The target is the cadmium, zinc and cobalt-transporting ATPase.

Target sequence: MKKKFILEGLDCANCAAKMEKAINELDGVKEATVNFMTTKLVIDGEDEKMPTIIEEAEKIIKKIEPDTTMKKA

Starting minibinder sequence: SREELERAVRNIIRELAEAARRYVVAMRRAKRGEGEKELEEAEAEFNSKAREFAKVWMKVVASGSRRLMRMLIRSKRETRELVMAQ

The two are predicted to dock like this:
């Protein structure tokens, strides 16, 4: 399934790249994209693992940029 | 060099704007039930250009050029407004 989010407060291009890479490495993620232009995060992953993927993605985002908030699109 | 950096900035602004317009067109067509594969392709191309834009952005930050940074900030704002209006 695909889940879409807006990363509010994402202003750092390097941070966007780091977030995308780290989220792609999570178990059950088939593909994740962080678009620096729109601040949109799209996660395509295994349905049964998606709740855990979202929790881990939120931790990754806060670790890389504490001022960025993950909101449902 | 600064000339190479400025050329990269101008090129990516142009390429990003083109990819964004194609993505918007593809989104409108998909809302009418047309061209779902074309939407996927346009989105992938837009994401690819956004990644290249981010790389150029980091180079401009490192360069300290305020003028080039203002060009990129304007381009980012315009692109976001166009795409997110859909």
């Amino acid at each position: 399934m695909k889940k879409k989010f807006i990363l509010e407060g994402l202003d750092c291009a390097n941070c966007a790249a780091k977030m995308e890479k780290a989220i792609n490495e999570l178990d059950g993620v088939k593909e994740a994209t962080v678009n620096f232009m729109t601040t949109k995060l799209v996660i395509d992953g295994e349905d049964e693992k998606m709740p855990t993927i979202i929790e881990e993605a939120e931790k990754i985002i806060k670790k890389i940029e504490p001022d960025t908030t993950m909101k449902k699109a | 060099s600064r000339e190479e950096l400025e050329r990269a900035v101008r090129n990516i602004i142009r390429e990003l704007a083109e990819a964004a317009r194609r993505y918007v067109v593809a989104m409108r067509r998909a809302k009418r039930g047309e061209g779902e594969k074309e939407l996927e392709e346009a989105e992938a191309e837009f994401n690819s250009k956004a990644r290249e834009f981010a790389k150029v952005w980091m180079k401009v930050v490192a360069s300290g050029s305020r003028r080039l940074m203002r060009m990129l900030i304007r381009s980012k704002r315009e692109t976001r407004e166009l795409v997110m209006a859909q």

All structures and binding changes here are computed predictions, not laboratory measurements.

## Mutant 1: W57M, I73L

The binder's W57, in helix 2, rests against target A13 and F36, while I73, in helix 3, has no lasting target contact. Is the W57M, I73L mutant predicted to bind more weakly or more strongly than the starting design?

Result: Predicted binding is far weaker, so the starting design remains the incumbent. The mutant cannot be placed reliably on the target. Losing the broad tryptophan ring is the likelier cause, though I73L may contribute.

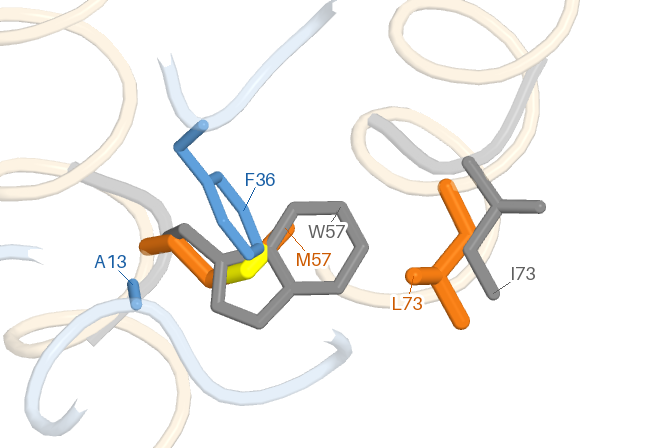
W57M and I73L with target A13 and F36, showing old side chains in gray, new ones in orange and target residues in blue. These views use one predicted model apiece and draw its polar contacts as dashes; the text follows the consensus of the predictions, so the two can differ.

## Mutant 2: R51M, W57Y

In helix 2, binder R51 forms a salt bridge with target E20, and W57 touches target A13 and F36. Is R51M with W57Y expected to bind worse than the incumbent?

Result: Yes, it is predicted to bind far worse. No dependable bound arrangement emerges. Methionine lacks the charge for a salt bridge and tyrosine is smaller than tryptophan, so either change could be responsible.

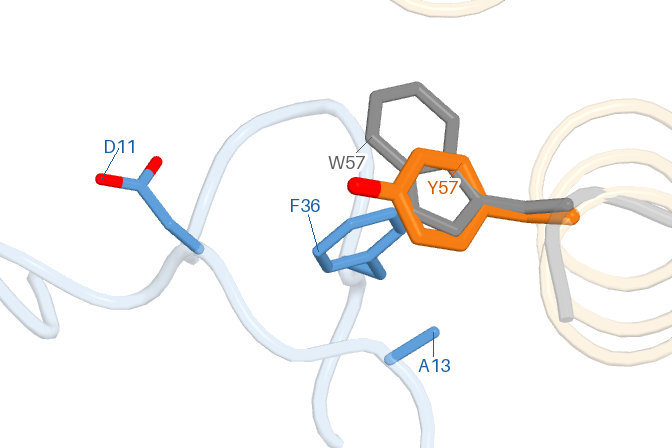
W57Y with target D11, A13 and F36.

## Mutant 3: R51K, W57V

Were the binder to carry R51K and W57V, again changing the residue paired with target E20 and the ring against target A13 and F36, how would it fare?

Result: Likely far worse than the incumbent. Its position on the target is uncertain. Lysine keeps the positive charge, so suspicion falls on valine, which covers much less surface than tryptophan.

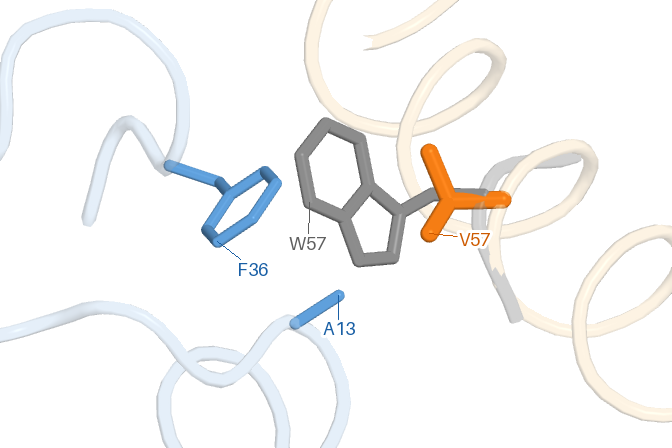
W57V with target A13 and F36.

## Mutant 4: T79F

Binder T79, in helix 3, lies against target M37. What is the expected binding outcome of T79F?

Result: Likely impaired, and the incumbent stays. F79 still touches target M37 and finds no new partner. The contacts do not explain the decline, though the ring may be too bulky for this spot.

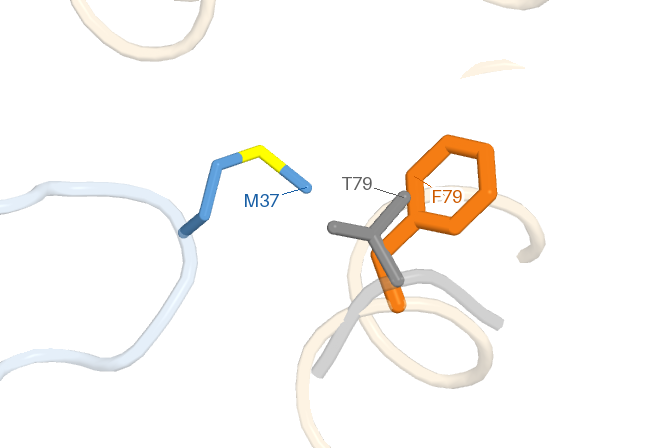
T79F with target M37.

## Mutant 5: L16W

Binder L16 reaches target M37 from helix 1. How is L16W predicted to affect complex formation?

Result: Complex formation is predicted to be strongly disfavoured, and the mutation is dropped. No convincing complex appears. Several binder side chains already surround target M37, and tryptophan probably cannot fit comfortably among them.

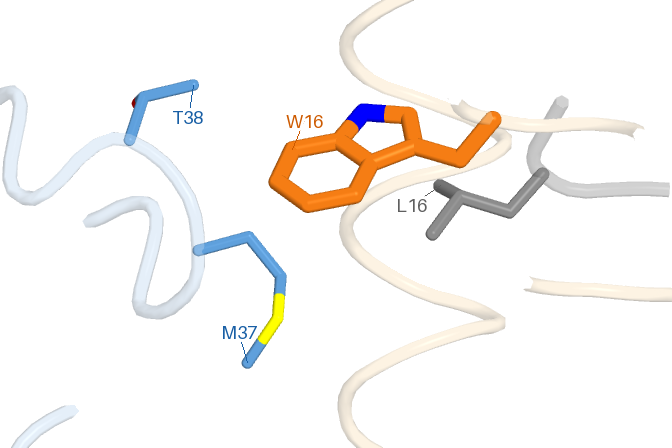
L16W with target M37 and T38.

## Mutant 6: M58I, S75F

Binder M58, in helix 2, contacts target A13 and N14, while S75, in helix 3, only grazes target M37. Would M58I with S75F be expected to bind more weakly or more strongly than the incumbent?

Result: Predicted binding is far stronger, and this mutant becomes the incumbent. I58 keeps the same partners, F75 settles against target M37, and binder F53 gains contact with target F36. A fuller hydrophobic enclosure of M37 is a plausible reason, but the two mutations' contributions cannot be separated.

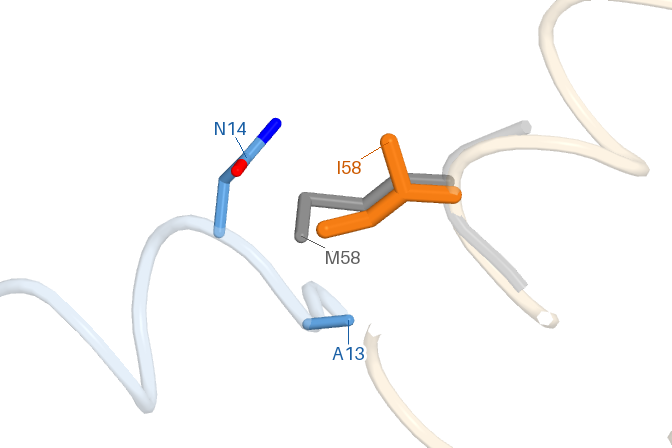
M58I with target A13 and N14.

## Mutant 7: R51K, K76R

Binder R51 pairs with target E20. In helix 3, binder K76 lies along target F36 and M37 and hydrogen-bonds to the F36 backbone. Is R51K with K76R predicted to bind worse than the incumbent?

Result: No, it is expected to bind better, and both mutations carry forward. K51 retains the salt bridge. R76 keeps the lysine's contacts, adding a salt bridge to target D11 and a hydrogen bond to the target's L10 backbone. Binder R80 loses its bond to the target's T38 backbone. Arginine's branched tip can engage several partners at once, which may explain the gain, although K76R is not tested alone.

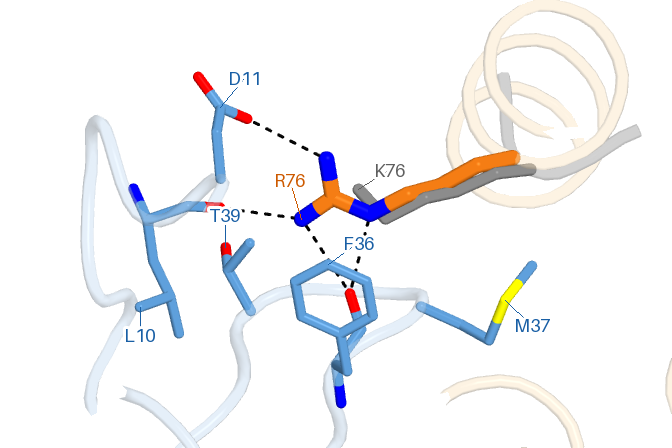
K76R with target L10, D11, F36, M37 and T39.

## Mutant 8: L16F, F53Y

Binder L16 touches target M37, and F53, in helix 2, touches target F36 and M37. Were the binder to carry L16F and F53Y, how would it fare?

Result: Likely on par with the incumbent, which stays. Both new rings keep those contacts. Binder R80 gains contact with target M37 and hydrogen bonds to the M37 and T38 backbone, while binder A50 leaves M37 and binder V83 leaves T38. The gains and losses may cancel.

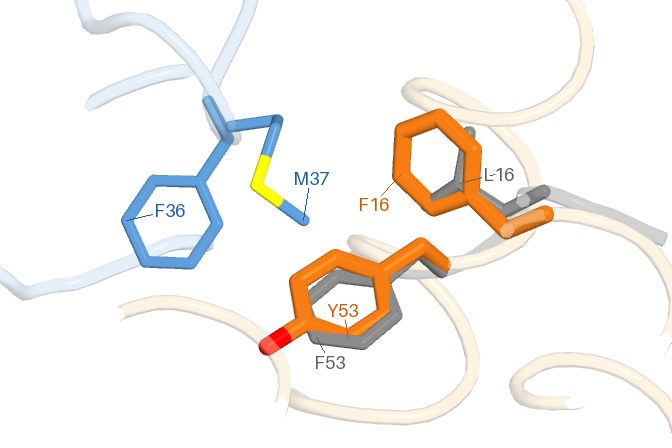
F53Y and L16F with target F36 and M37.

## Mutant 9: F46Q, R76L

Binder F46, in helix 2, covers target M37 and T38, while R76 engages target L10, D11, F36 and M37. What is the expected binding outcome of F46Q with R76L?

Result: Likely severely impaired, so neither is kept. Q46 trades its packing for a hydrogen bond to target N35. L76 still touches target F36 and M37 but makes no polar links. Binder R80 takes over the links to target L10 and D11, and binder E43 pairs with target K40. However, target M37 loses contact with binder A50, and target T38 loses binder R80 and V83. The new polar contacts apparently cannot make up for the losses.

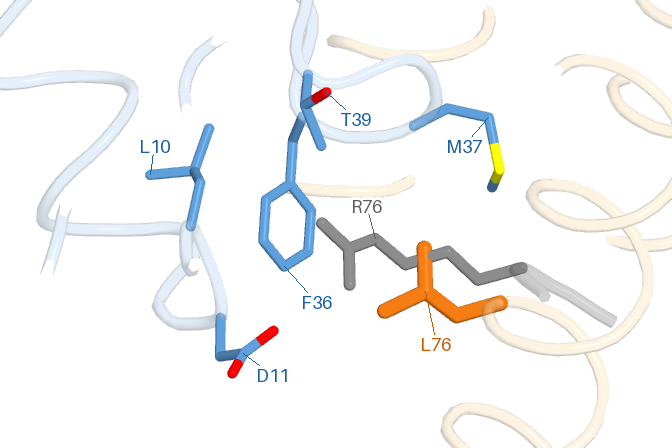
R76L with target L10, D11, F36, M37 and T39.

## Mutant 10: F53Y, F75I

Binder F53 and F75 both meet target M37, and F53 also meets target F36. How is F53Y with F75I predicted to affect complex formation?

Result: It is predicted to be strongly disfavoured, and the incumbent holds. Y53 keeps its partners, but I75 scarcely reaches M37, and binder V83 loses target T38. Since F53Y is tolerated alongside L16F, the shorter reach of isoleucine is the likelier problem.

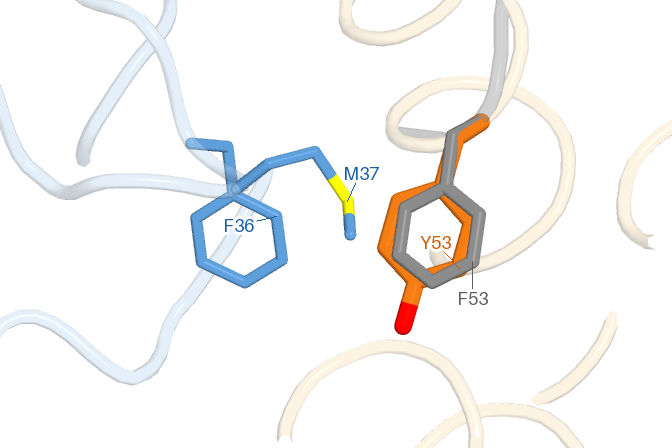
F53Y with target F36 and M37.

## Mutant 11: K51E, I58L

Binder K51 pairs with target E20, and I58 sits against target A13 and N14. Is K51E with I58L predicted to bind more weakly or more strongly than the incumbent?

Result: Modelled binding is far weaker, so both are discarded. L58 keeps its partners, but E51 has no persistent target contact. Binder F46 also loses target M37, and binder V83 loses target T38. Placing a negative charge opposite target E20 probably hurts, though I58L may share the blame.

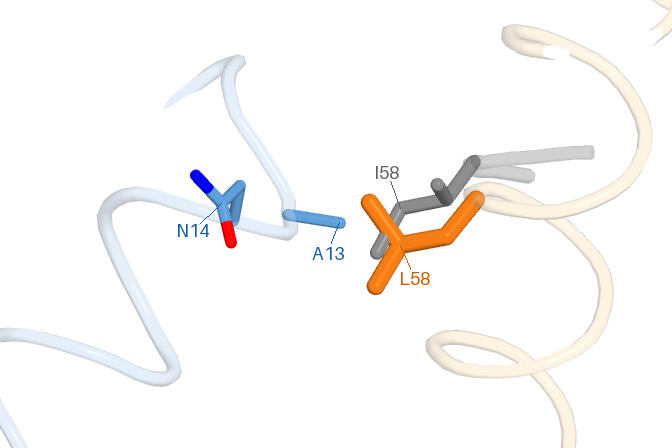
I58L with target A13 and N14.

## Mutant 12: L16W, K51R

Binder L16 contacts target M37, and K51 bridges to target E20. Is L16W with K51R expected to bind worse than the incumbent?

Result: Yes, predicted binding is far worse, and the incumbent stays. Both contacts survive, but binder F46 loses target M37 and binder M84 loses target T38. Crowding by tryptophan seems the main cause, given the similar outcome of L16W alone.

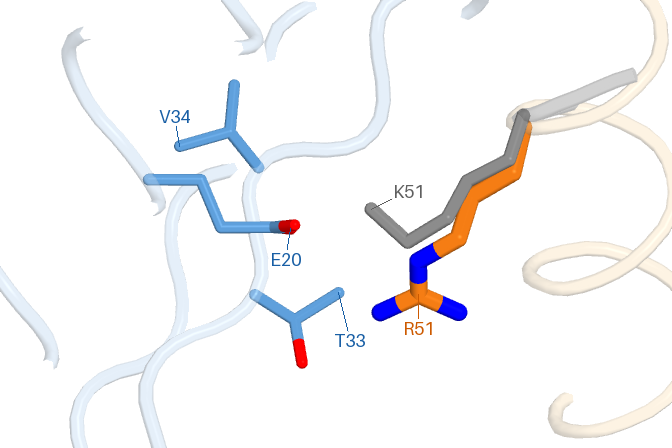
K51R with target E20, T33 and V34.

## Mutant 13: L16A

Were the binder to carry L16A, replacing the helix 1 leucine that touches target M37, how would it fare?

Result: Likely better than the incumbent, which it replaces. A16 still touches M37, so the contacts alone do not explain the gain. A small residue may let its neighbours settle around the methionine. That fits the poor outcomes with tryptophan, although the tolerance of phenylalanine alongside F53Y suggests size is not everything.

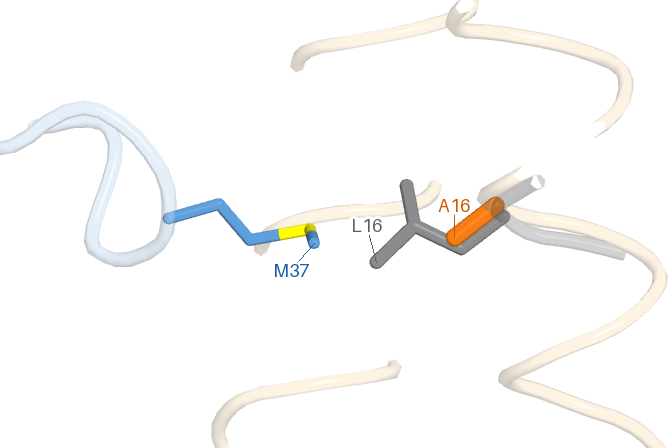
L16A with target M37.

## Mutant 14: K51N, V83F

Binder K51 pairs with target E20, and V83, in helix 3, leans on target T38. What is the expected binding outcome of K51N with V83F?

Result: Likely impaired, and neither carries forward. The short, neutral N51 loses the salt bridge and merely brushes target V34. F83 stays on target T38, but binder M84 loses its contact there. Lost charge, added bulk or both could be responsible.

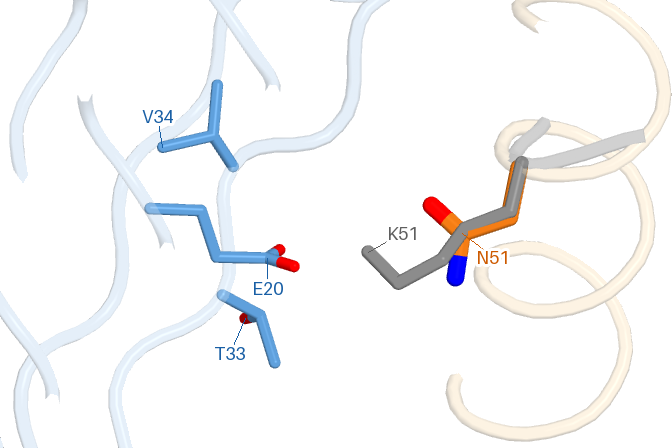
K51N with target E20, T33 and V34.

## Mutant 15: Y23G, K51Q

Binder Y23, in helix 1, has only marginal contact with target K40, while K51 bridges to target E20. How is Y23G with K51Q predicted to affect complex formation?

Result: It is predicted to be disfavoured, leaving the incumbent in place. Q51 hydrogen-bonds to E20, and binder M84 loses target T38. A neutral hydrogen bond may be a poor substitute for the charge pair, and glycine may also loosen helix 1.

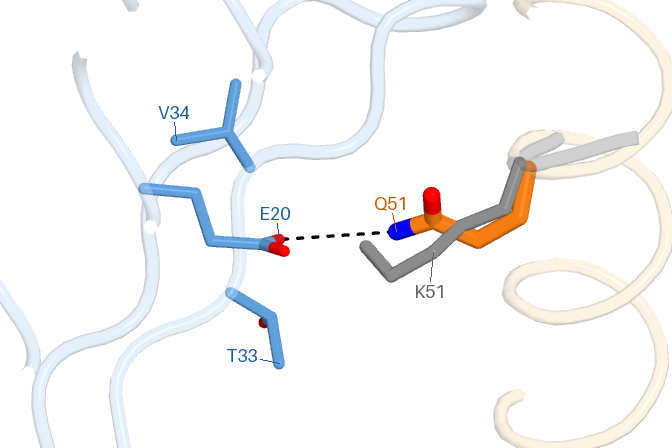
K51Q with target E20, T33 and V34.

## Mutant 16: E43F, V83L

Binder E43, in helix 2, just brushes target K40, and V83 rests on target T38. Would E43F with V83L be expected to bind more weakly or more strongly than the incumbent?

Result: Predicted binding is weaker, so the incumbent stands. F43 finds no stable partner, L83 hardly meets T38, and binder M84 loses that threonine, although binder R80 gains contact with target M37. Looser packing around T38 may explain the decline, but neither mutation is isolated.

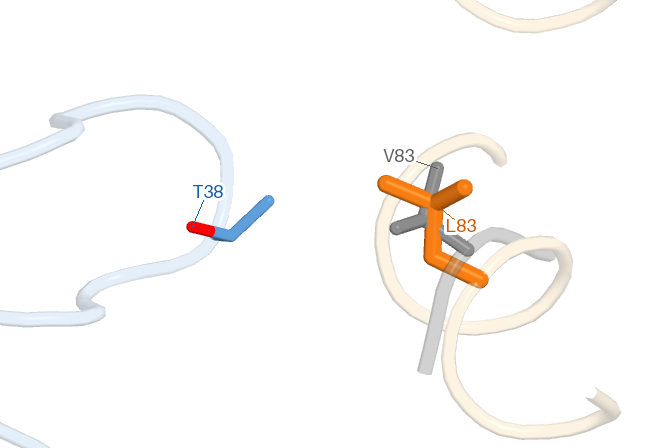
V83L with target T38.

## Mutant 17: A50G, F53P

In helix 2, binder A50 touches target M37, and F53 touches target F36 and M37. Is A50G with F53P predicted to bind worse than the incumbent?

Result: Yes, it is expected to bind far worse, and both are dropped. No reliable binding position is found. Glycine is flexible and proline interrupts helical hydrogen bonding, so the pair probably disturbs helix 2, besides removing a contacting ring.

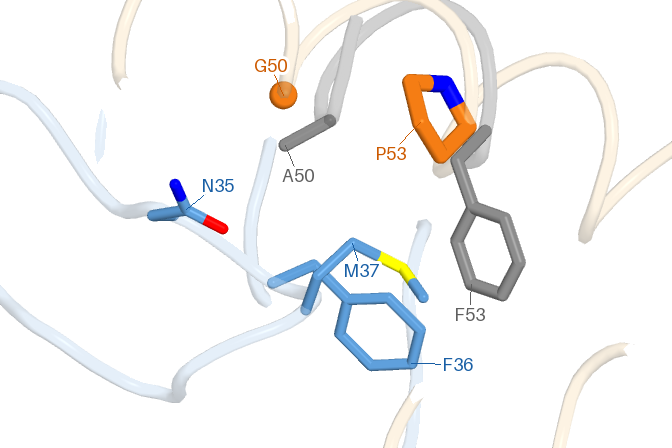
F53P and A50G with target N35, F36 and M37.

## Mutant 18: W57F, F75R

Binder W57 lies against target A13 and F36, and F75 against target M37. Were the binder to carry W57F and F75R, how would it fare?

Result: Likely on par with the incumbent, which is retained. Both new residues keep those partners, while binder M84 shifts from target T38 to target I6. Phenylalanine seems able to stand in for tryptophan here, and arginine's long hydrocarbon stem may cover M37.

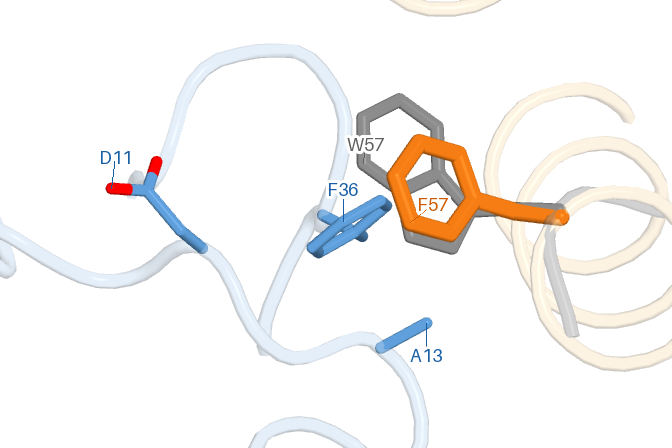
W57F with target D11, A13 and F36.

## What the predictions favour

The best design overall carries L16A, R51K, M58I, S75F and K76R. It has a confidently modelled interface and is predicted to bind far better than the start.

Final sequence: SREELERAVRNIIREAAEAARRYVVAMRRAKRGEGEKELEEAEAEFNSKAKEFAKVWIKVVASGSRRLMRMLIRFRRETRELVMAQ

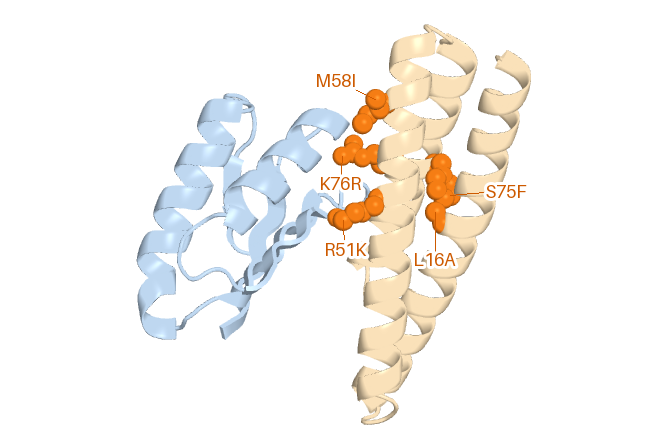
The whole final complex, with the target in pale blue, the binder in pale orange and side chains that differ from the start as orange spheres.

The predictions favour a close, largely hydrophobic fit around target F36 and M37. Binder A16, F46, A50, F53, F75 and T79 surround M37, while F53, A54 and W57 meet F36. Position 16 does best small, and position 75 seems to need the reach of phenylalanine or arginine. Tryptophan or phenylalanine suits position 57, beside I58, which covers target A13 and N14. Binder R80, V83 and M84 cover target T38.

Around this core, the predictions favour positive side chains facing the target's acidic residues: binder K51 opposite E20, and binder R76 opposite D11, where it also bonds to the target backbone. Binder N47 adds a hydrogen bond to target N35.

They disfavour tryptophan at binder position 16 and phenylalanine at 79. With less certainty, because these changes come in pairs, they also argue against losing the positive charge at 51, replacing F46 or R76, putting methionine, valine or tyrosine at 57, shortening 75, enlarging 83, and placing glycine or proline within the helices.